# Point mutations in a minibinder against a Bacteroidota cupin

The target is a cupin domain-containing protein from Bacteroidota.

Target sequence: MQTKNSNISNFPIGEENTLYQQYFSGKSWLAPLTKNKDLNVPMNNVTFEPGCRNNWHSHTGGQILIAVGGVGYYQERGKEAQRLELGDVVEIAPNIEHWHGAAPDSWFSHIAIECNPQTNNNKWLDPVSDEEYAEAVGKK

Starting binder: MARTFDELLEELERLYNPQGDKYIKQAYELLEANGNESNAEWLEKVVEAVERGDYEEFLELAGQYPI

Predicted structure:
């Protein structure tokens, strides 16, 4: 039953995230979904174990998330967190500081679409502390 | 002389060591899937950091790649 498709979503879970692990609290997995470089629209499926979330960060070119399984949260700095479920779409504007990840009691998977990929960069900030995370998800 | 994206990607593949370089392996896989010539200037810096053994610079540069 516990496979790469543990019924989290219909998308592949991929390999454990090692490259970006220093910017995540908890375990996550990355699966590239696109292969045609001429289309210049990188898409990856990202899967988070329960409680896992990335650090505060921004994207200079923006990003689109499509929730494809489980329950997650998205929060922009200074705003209340948004609960994400299958089918929810988040449009993340350039340079907006935010984080996203799984709920404390659920796996979460989303597709990430990299906007403006020729100039886009991640800018990583501080971890989302256990206290910040609990506040964000506990008020729901 | 500027190396093309494809030349840089081949060099990154040669530099990766699966037992000790899982980070380089994942960088290679993401770039193989979606990278192109627009990444070449950045990838040259990545490859040069790996060639010098500057792992901290490699991880910092790699973290900038969108995900």
């Amino acid at each position: 039953m516990q496979t790469k498709n543990s019924n989290i979503s219909n998308f592949p879970i991929g390999e454990e995230n090692t490259l970006y692990q220093q910017y995540f609290s908890g375990k996550s997995w990355l699966a590239p979904l696109t292969k045609n470089k001429d289309l210049n629209v990188p898409m990856n499926n990202v899967t988070f174990e329960p409680g896992c979330r990335n650090n505060w960060h921004s994207h200079t070119g923006g990003q689109i998330l499509i929730a494809v399984g489980g329950v997650g949260y998205y929060q922009e700095r200074g705003k209340e967190a948004q609960r994400l479920e299958l089918g929810d779409v988040v449009e993340i504007a350039p340079n907006i500081e935010h984080w996203h990840g799984a709920a404390p009691d659920s796996w979460f998977s989303h597709i990430a679409i990299e906007c403006n990929p020729q100039t886009n960069n991640n800018k990583w900030l501080d971890p989302v502390s256990d206290e910040e995370y609990a506040e964000a998800v506990g008020k729901k | 002389m500027a190396r093309t994206f494809d030349e840089l990607l081949e060099e990154l593949e040669r530099l990766y060591n699966p037992q000790g370089d899982k980070y380089i392996k994942q960088a290679y896989e993401l770039l193989e899937a979606n990278g192109n010539e627009s990444n070449a200037e950045w990838l040259e810096k990545v490859v040069e950091a790996v060639e010098r053994g500057d792992y901290e610079e490699f991880l910092e540069l790699a973290g900038q790649y969108p995900i």

All structures and binding outcomes described here are computational predictions, and none has been measured.

## 1. A27R

The A27R variant's affinity is estimated to be far lower than that of the running best, the starting design. In the binder's second helix, A27 rests against target L19, whereas the arginine variant has no reliable bound model. A charged group is probably ill suited to this hydrophobic contact.

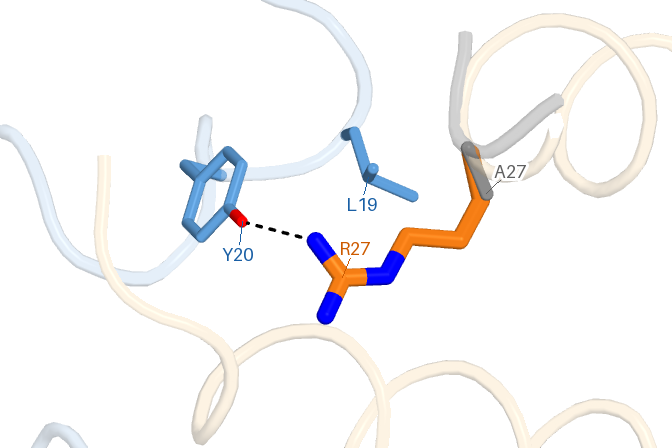
A27R beside target L19 and Y20, with the old side chain in gray, the new one in orange and target residues in blue. The close-ups each come from a single predicted structure, whose polar contacts are dashed; the discussion ignores those that don't recur across predictions.

## 2. I67P

When I67P is introduced, predicted affinity falls sharply. The binder's C-terminal isoleucine lies against target Y20, L30 and N44, and its backbone hydrogen-bonds to target Q63. Proline still meets Y20 and L30, but no longer packs against N44, and the backbone bond moves from Q63 to N44. Its rigid ring may prevent the tail from settling as before.

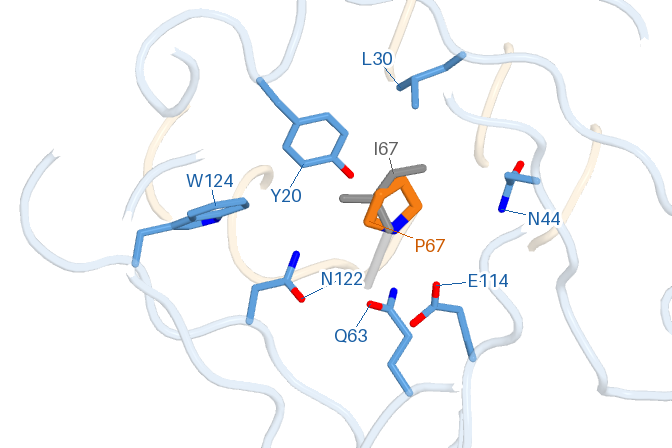
I67P among target residues including Y20, L30, N44 and Q63.

## 3. S38L

The S38L variant is predicted to bind much more weakly. Serine, in the binder's third helix, sits against target Q118, and with leucine no convincing complex emerges. A bulky hydrophobic group may crowd this polar spot.

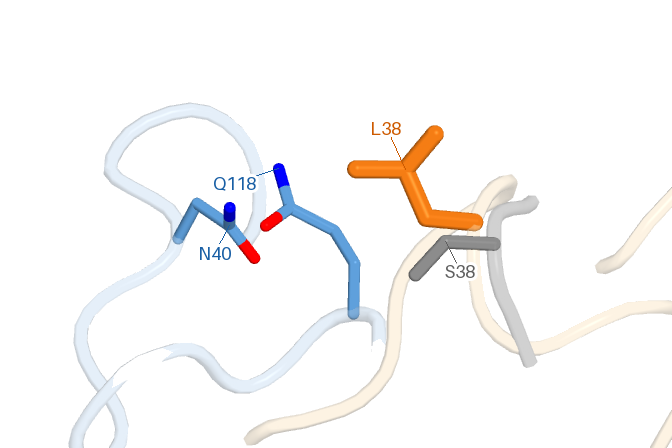
S38L with target N40 and Q118.

## 4. F5Y

Incorporating F5Y is expected to reduce affinity. Phenylalanine and tyrosine alike only graze target K37 from the binder's first helix, so the contacts do not explain the loss.

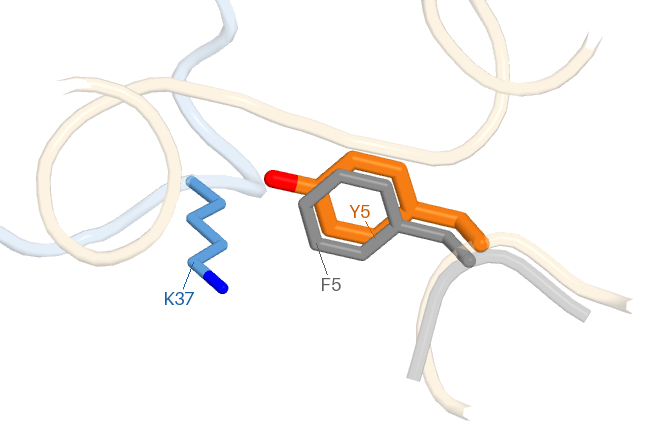
F5Y near target K37.

## 5. N34G

Computed affinity after N34G stands about level with that of the running best. At the end of the binder's second helix, N34 hydrogen-bonds to target T34 and packs against T34 and P42. Glycine merely brushes target K37 and P42, which suggests that the asparagine's contacts add little on balance. The mutation is not carried forward.

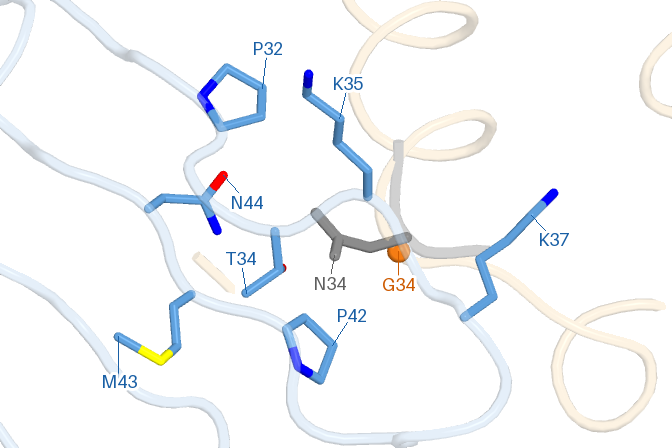
N34G among target residues including T34, K37 and P42.

## 6. Q64G

With Q64G, predicted binding goes down. Q64, in the binder's fourth helix, forms a main-chain hydrogen bond with the backbone of target N122. Glycine keeps this and adds a backbone bond to target N121. The cost may instead lie in glycine's flexibility, which tends to destabilize helices.

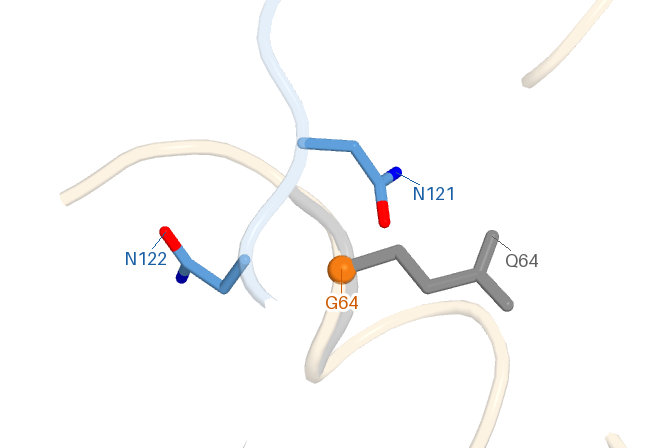
Q64G with target N121 and N122.

## 7. G63Y

The G63Y variant's estimated affinity is far below that of the running best. The backbone of G63, also in the fourth helix, hydrogen-bonds to target N122 and W124, while the tyrosine variant cannot be docked with confidence. So close an approach of the main chain probably leaves no room for an aromatic ring.

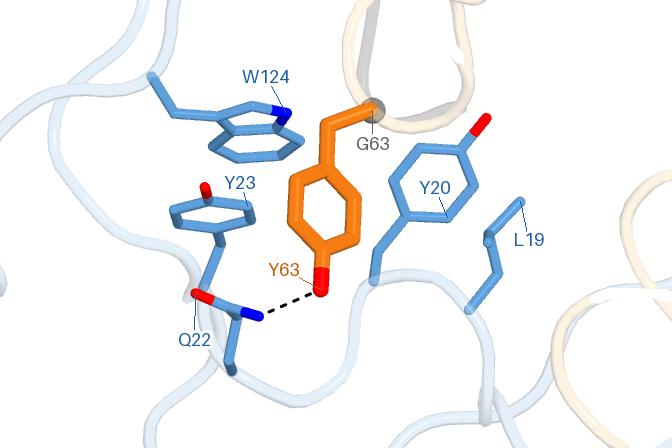
G63Y among target residues including L19, Y20 and W124.

## 8. G35E

When G35E enters the binder, modelled affinity drops steeply. G35 lies in the loop between the second and third helices, just within reach of target K37. Although glutamate could in principle pair with that lysine, no dependable complex is obtained. The turn may need a backbone conformation that glycine adopts most easily.

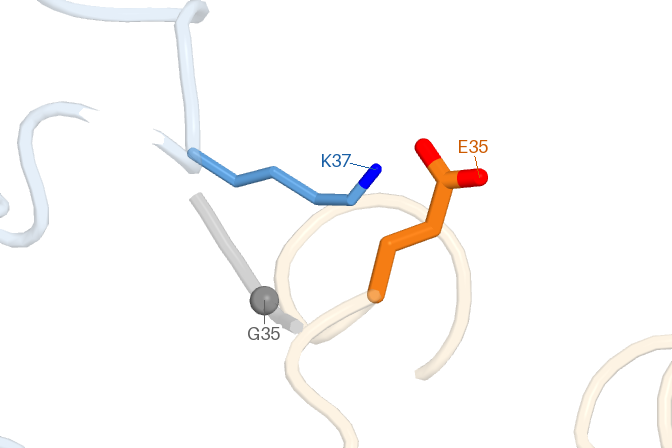
G35E near target K37.

## 9. F58L

Overall, the F58L variant is predicted to bind far more weakly. From the binder's fourth helix, F58 joins A27 and A62 in packing around target L19. Leucine is also hydrophobic, yet yields no trustworthy binding mode. The broad aromatic ring may be needed to cover L19 or to brace the surrounding helices.

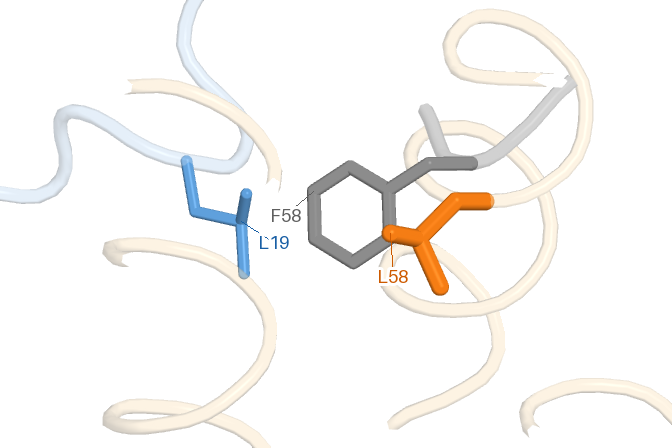
F58L beside target L19.

## 10. A27V

A27V is expected to lower affinity. Valine keeps alanine's contact with target L19, but binder F58 loses its own, and binder Y23 neither packs against nor hydrogen-bonds to target Q21 any longer. Valine branches next to the backbone, which suits helices poorly and may nudge its neighbors out of place.

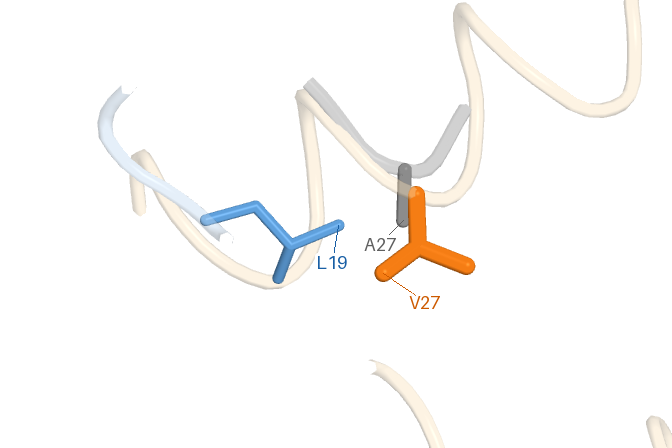
A27V beside target L19.

## 11. F5L

Predicted affinity after F5L stands below that of the running best. Leucine, like phenylalanine, makes only glancing contact with target K37, and binder S38 even gains a hydrogen bond to the backbone of target Q118. Since tyrosine also fares worse here, F5 may matter chiefly for the binder's own fold.

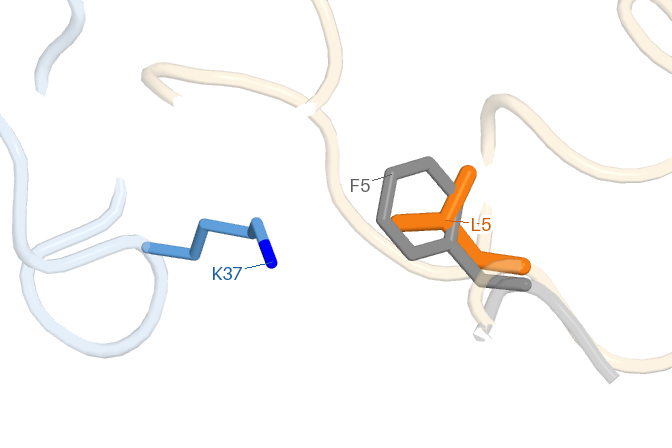
F5L near target K37.

## 12. G35Y

For G35Y, computed binding goes down markedly. Glycine's light contact with target K37 gives way to a complex too uncertain to interpret. That side chains as different as glutamate and tyrosine have the same effect supports the inference that this loop depends on glycine's conformational freedom.

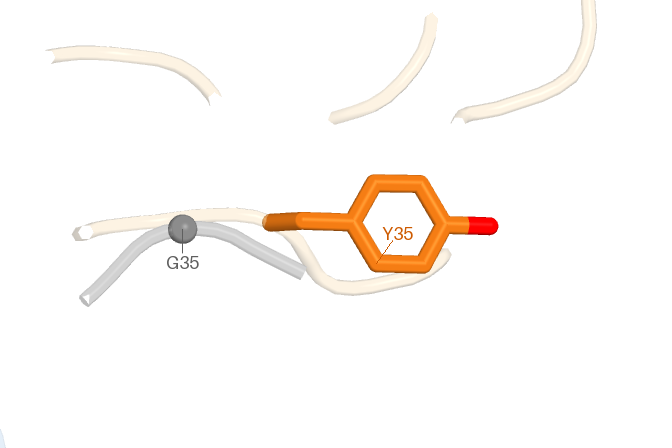
G35Y, with no target residue close enough to be drawn.

## 13. L30M

The L30M variant's affinity is estimated to be close to that of the running best. Leucine and methionine both pack against target Y20 from the binder's second helix, and their similar size and hydrophobicity plausibly make them interchangeable. The starting design remains the running best.

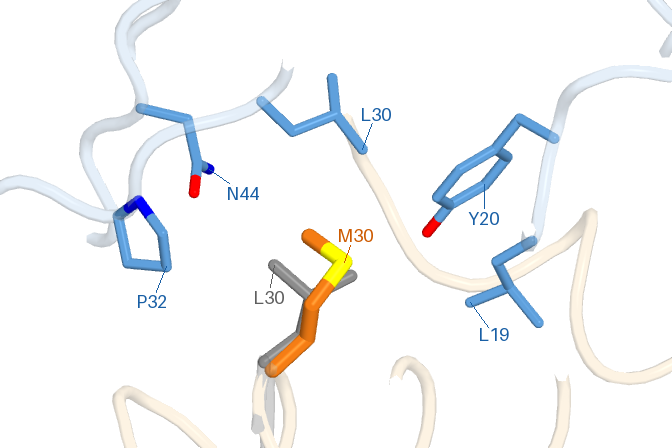
The binder's L30M among target residues including L19, Y20 and P32.

## 14. A27L

When A27L is introduced, predicted affinity rises. Leucine packs against target L19, as alanine does, and the gain comes although binder Q26 loses a hydrogen bond to target T18 and binder I67 stops packing against target N44. Leucine probably buries more of L19 while avoiding both arginine's charge and valine's branching near the backbone. This variant becomes the running best.

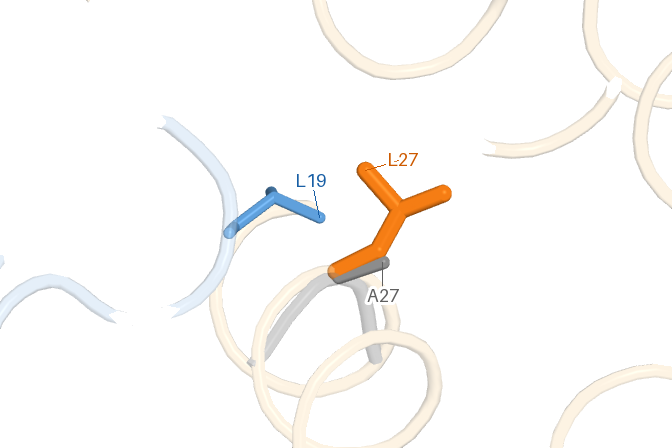
A27L beside target L19.

## 15. Y23E

Added to A27L, Y23E gives a variant that is predicted to bind more strongly. In the running best, Y23 of the binder's second helix packs against target T18 and L19 and hydrogen-bonds to target Q21. Glutamate retains the packing and bonds to T18 instead of Q21. Its carboxylate is a good acceptor for a threonine hydroxyl, and its slimmer shape may also fit better. A27L/Y23E becomes the running best.

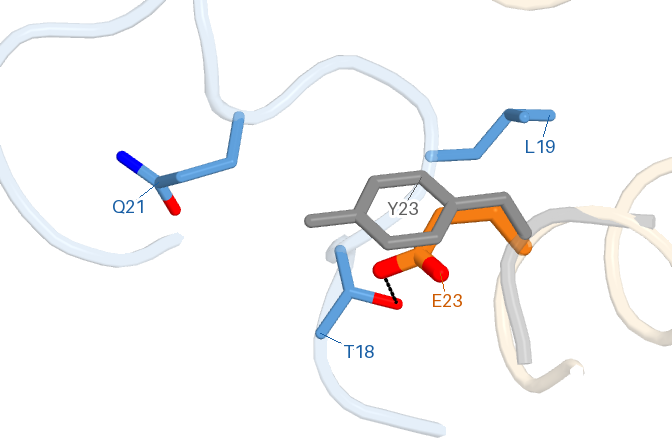
The binder's Y23E with target T18, L19 and Q21.

## 16. S38A

Incorporating S38A is not expected to alter affinity appreciably. Alanine rests against target Q118 just as serine does. Given the large predicted loss with leucine, small size seems to matter more here than the hydroxyl. The running best keeps serine.

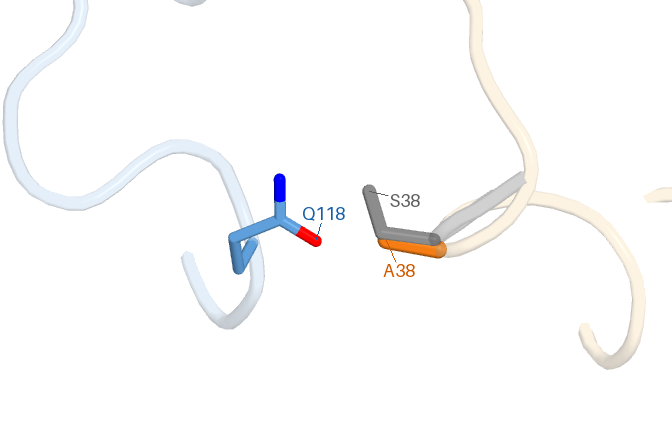
S38A beside target Q118.

## 17. E32D

Modelled affinity after E32D is roughly level with that of the running best. Both acids hydrogen-bond to target K37 through the backbone of the binder's second helix, which may explain why side-chain length matters little. Binder E23 loses its bond to target T18 without evident cost, so that bond alone may not account for the benefit of Y23E. E32D is not retained.

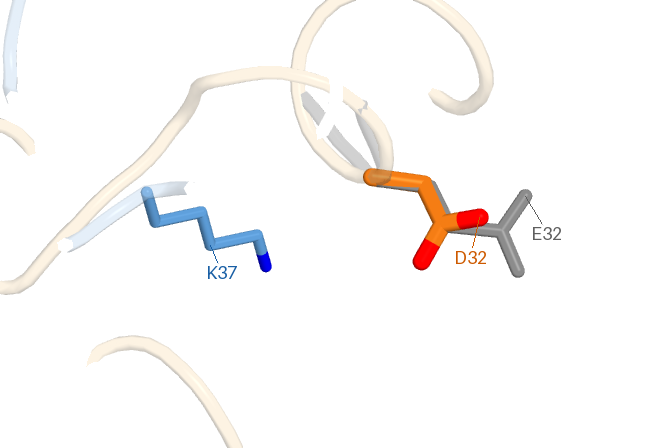
E32D beside target K37.

## 18. E60D

With E60D, predicted binding stays about the same. Glutamate, in the binder's fourth helix, only skims target Y23, and aspartate skims target Q22 and Y23. Elsewhere, binder N36 loses a hydrogen bond to target N40. Both sites appear peripheral, and the running best is unchanged.

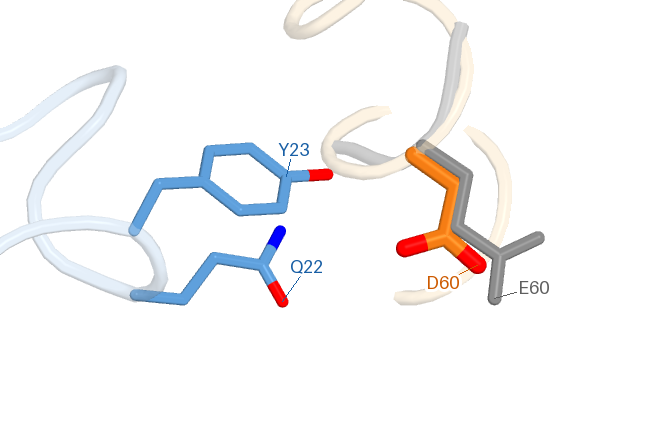
E60D near target Q22 and Y23.

## The best design and what the predictions favor

The best design overall is A27L/Y23E. Its interface is modelled with confidence, and it is predicted to bind far better than the starting design.

Final binder: MARTFDELLEELERLYNPQGDKEIKQLYELLEANGNESNAEWLEKVVEAVERGDYEEFLELAGQYPI

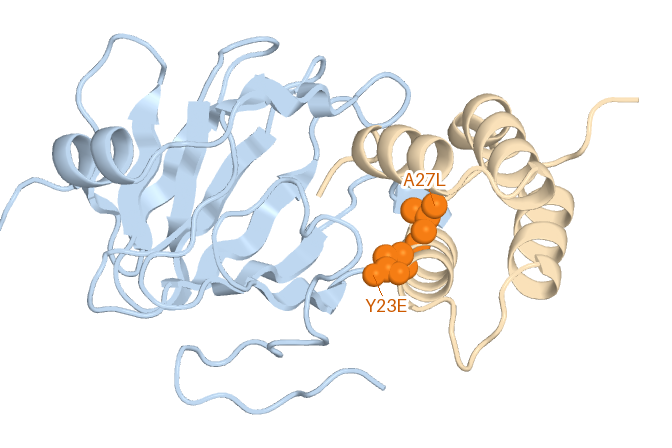
The whole final complex, with the target in pale blue, the binder in pale orange and the side chains changed by A27L/Y23E as orange spheres.

The predictions favor a close hydrophobic fit around target L19, supplied by binder L27, F58 and A62. Leucine is the best residue tried at position 27, and phenylalanine is preferred to leucine at 58. Against neighboring target Y20, binder position 30 accepts leucine or methionine. Polar groups line this patch: glutamate is favored over tyrosine at binder position 23, beside target T18, and binder Q26, which is never varied, hydrogen-bonds to the backbone of target E16, T18 and L19.

The binder's C-terminal segment provides a second anchor. The main chain of positions 63 to 65 bonds to target N122, W124 and Y20, while I67 packs against target Y20 and L30. Here the models favor keeping G63, Q64 and I67. Elsewhere in the binder, they favor phenylalanine at 5, glycine at 35 and a small residue at 38, and they tolerate the mutations tried at 32, 34 and 60.

The changes to avoid, on these predictions, are arginine or valine at binder position 27, a smaller side chain at 58, bulk at 38 or 63, replacement of F5 or G35, glycine at 64 and proline at 67.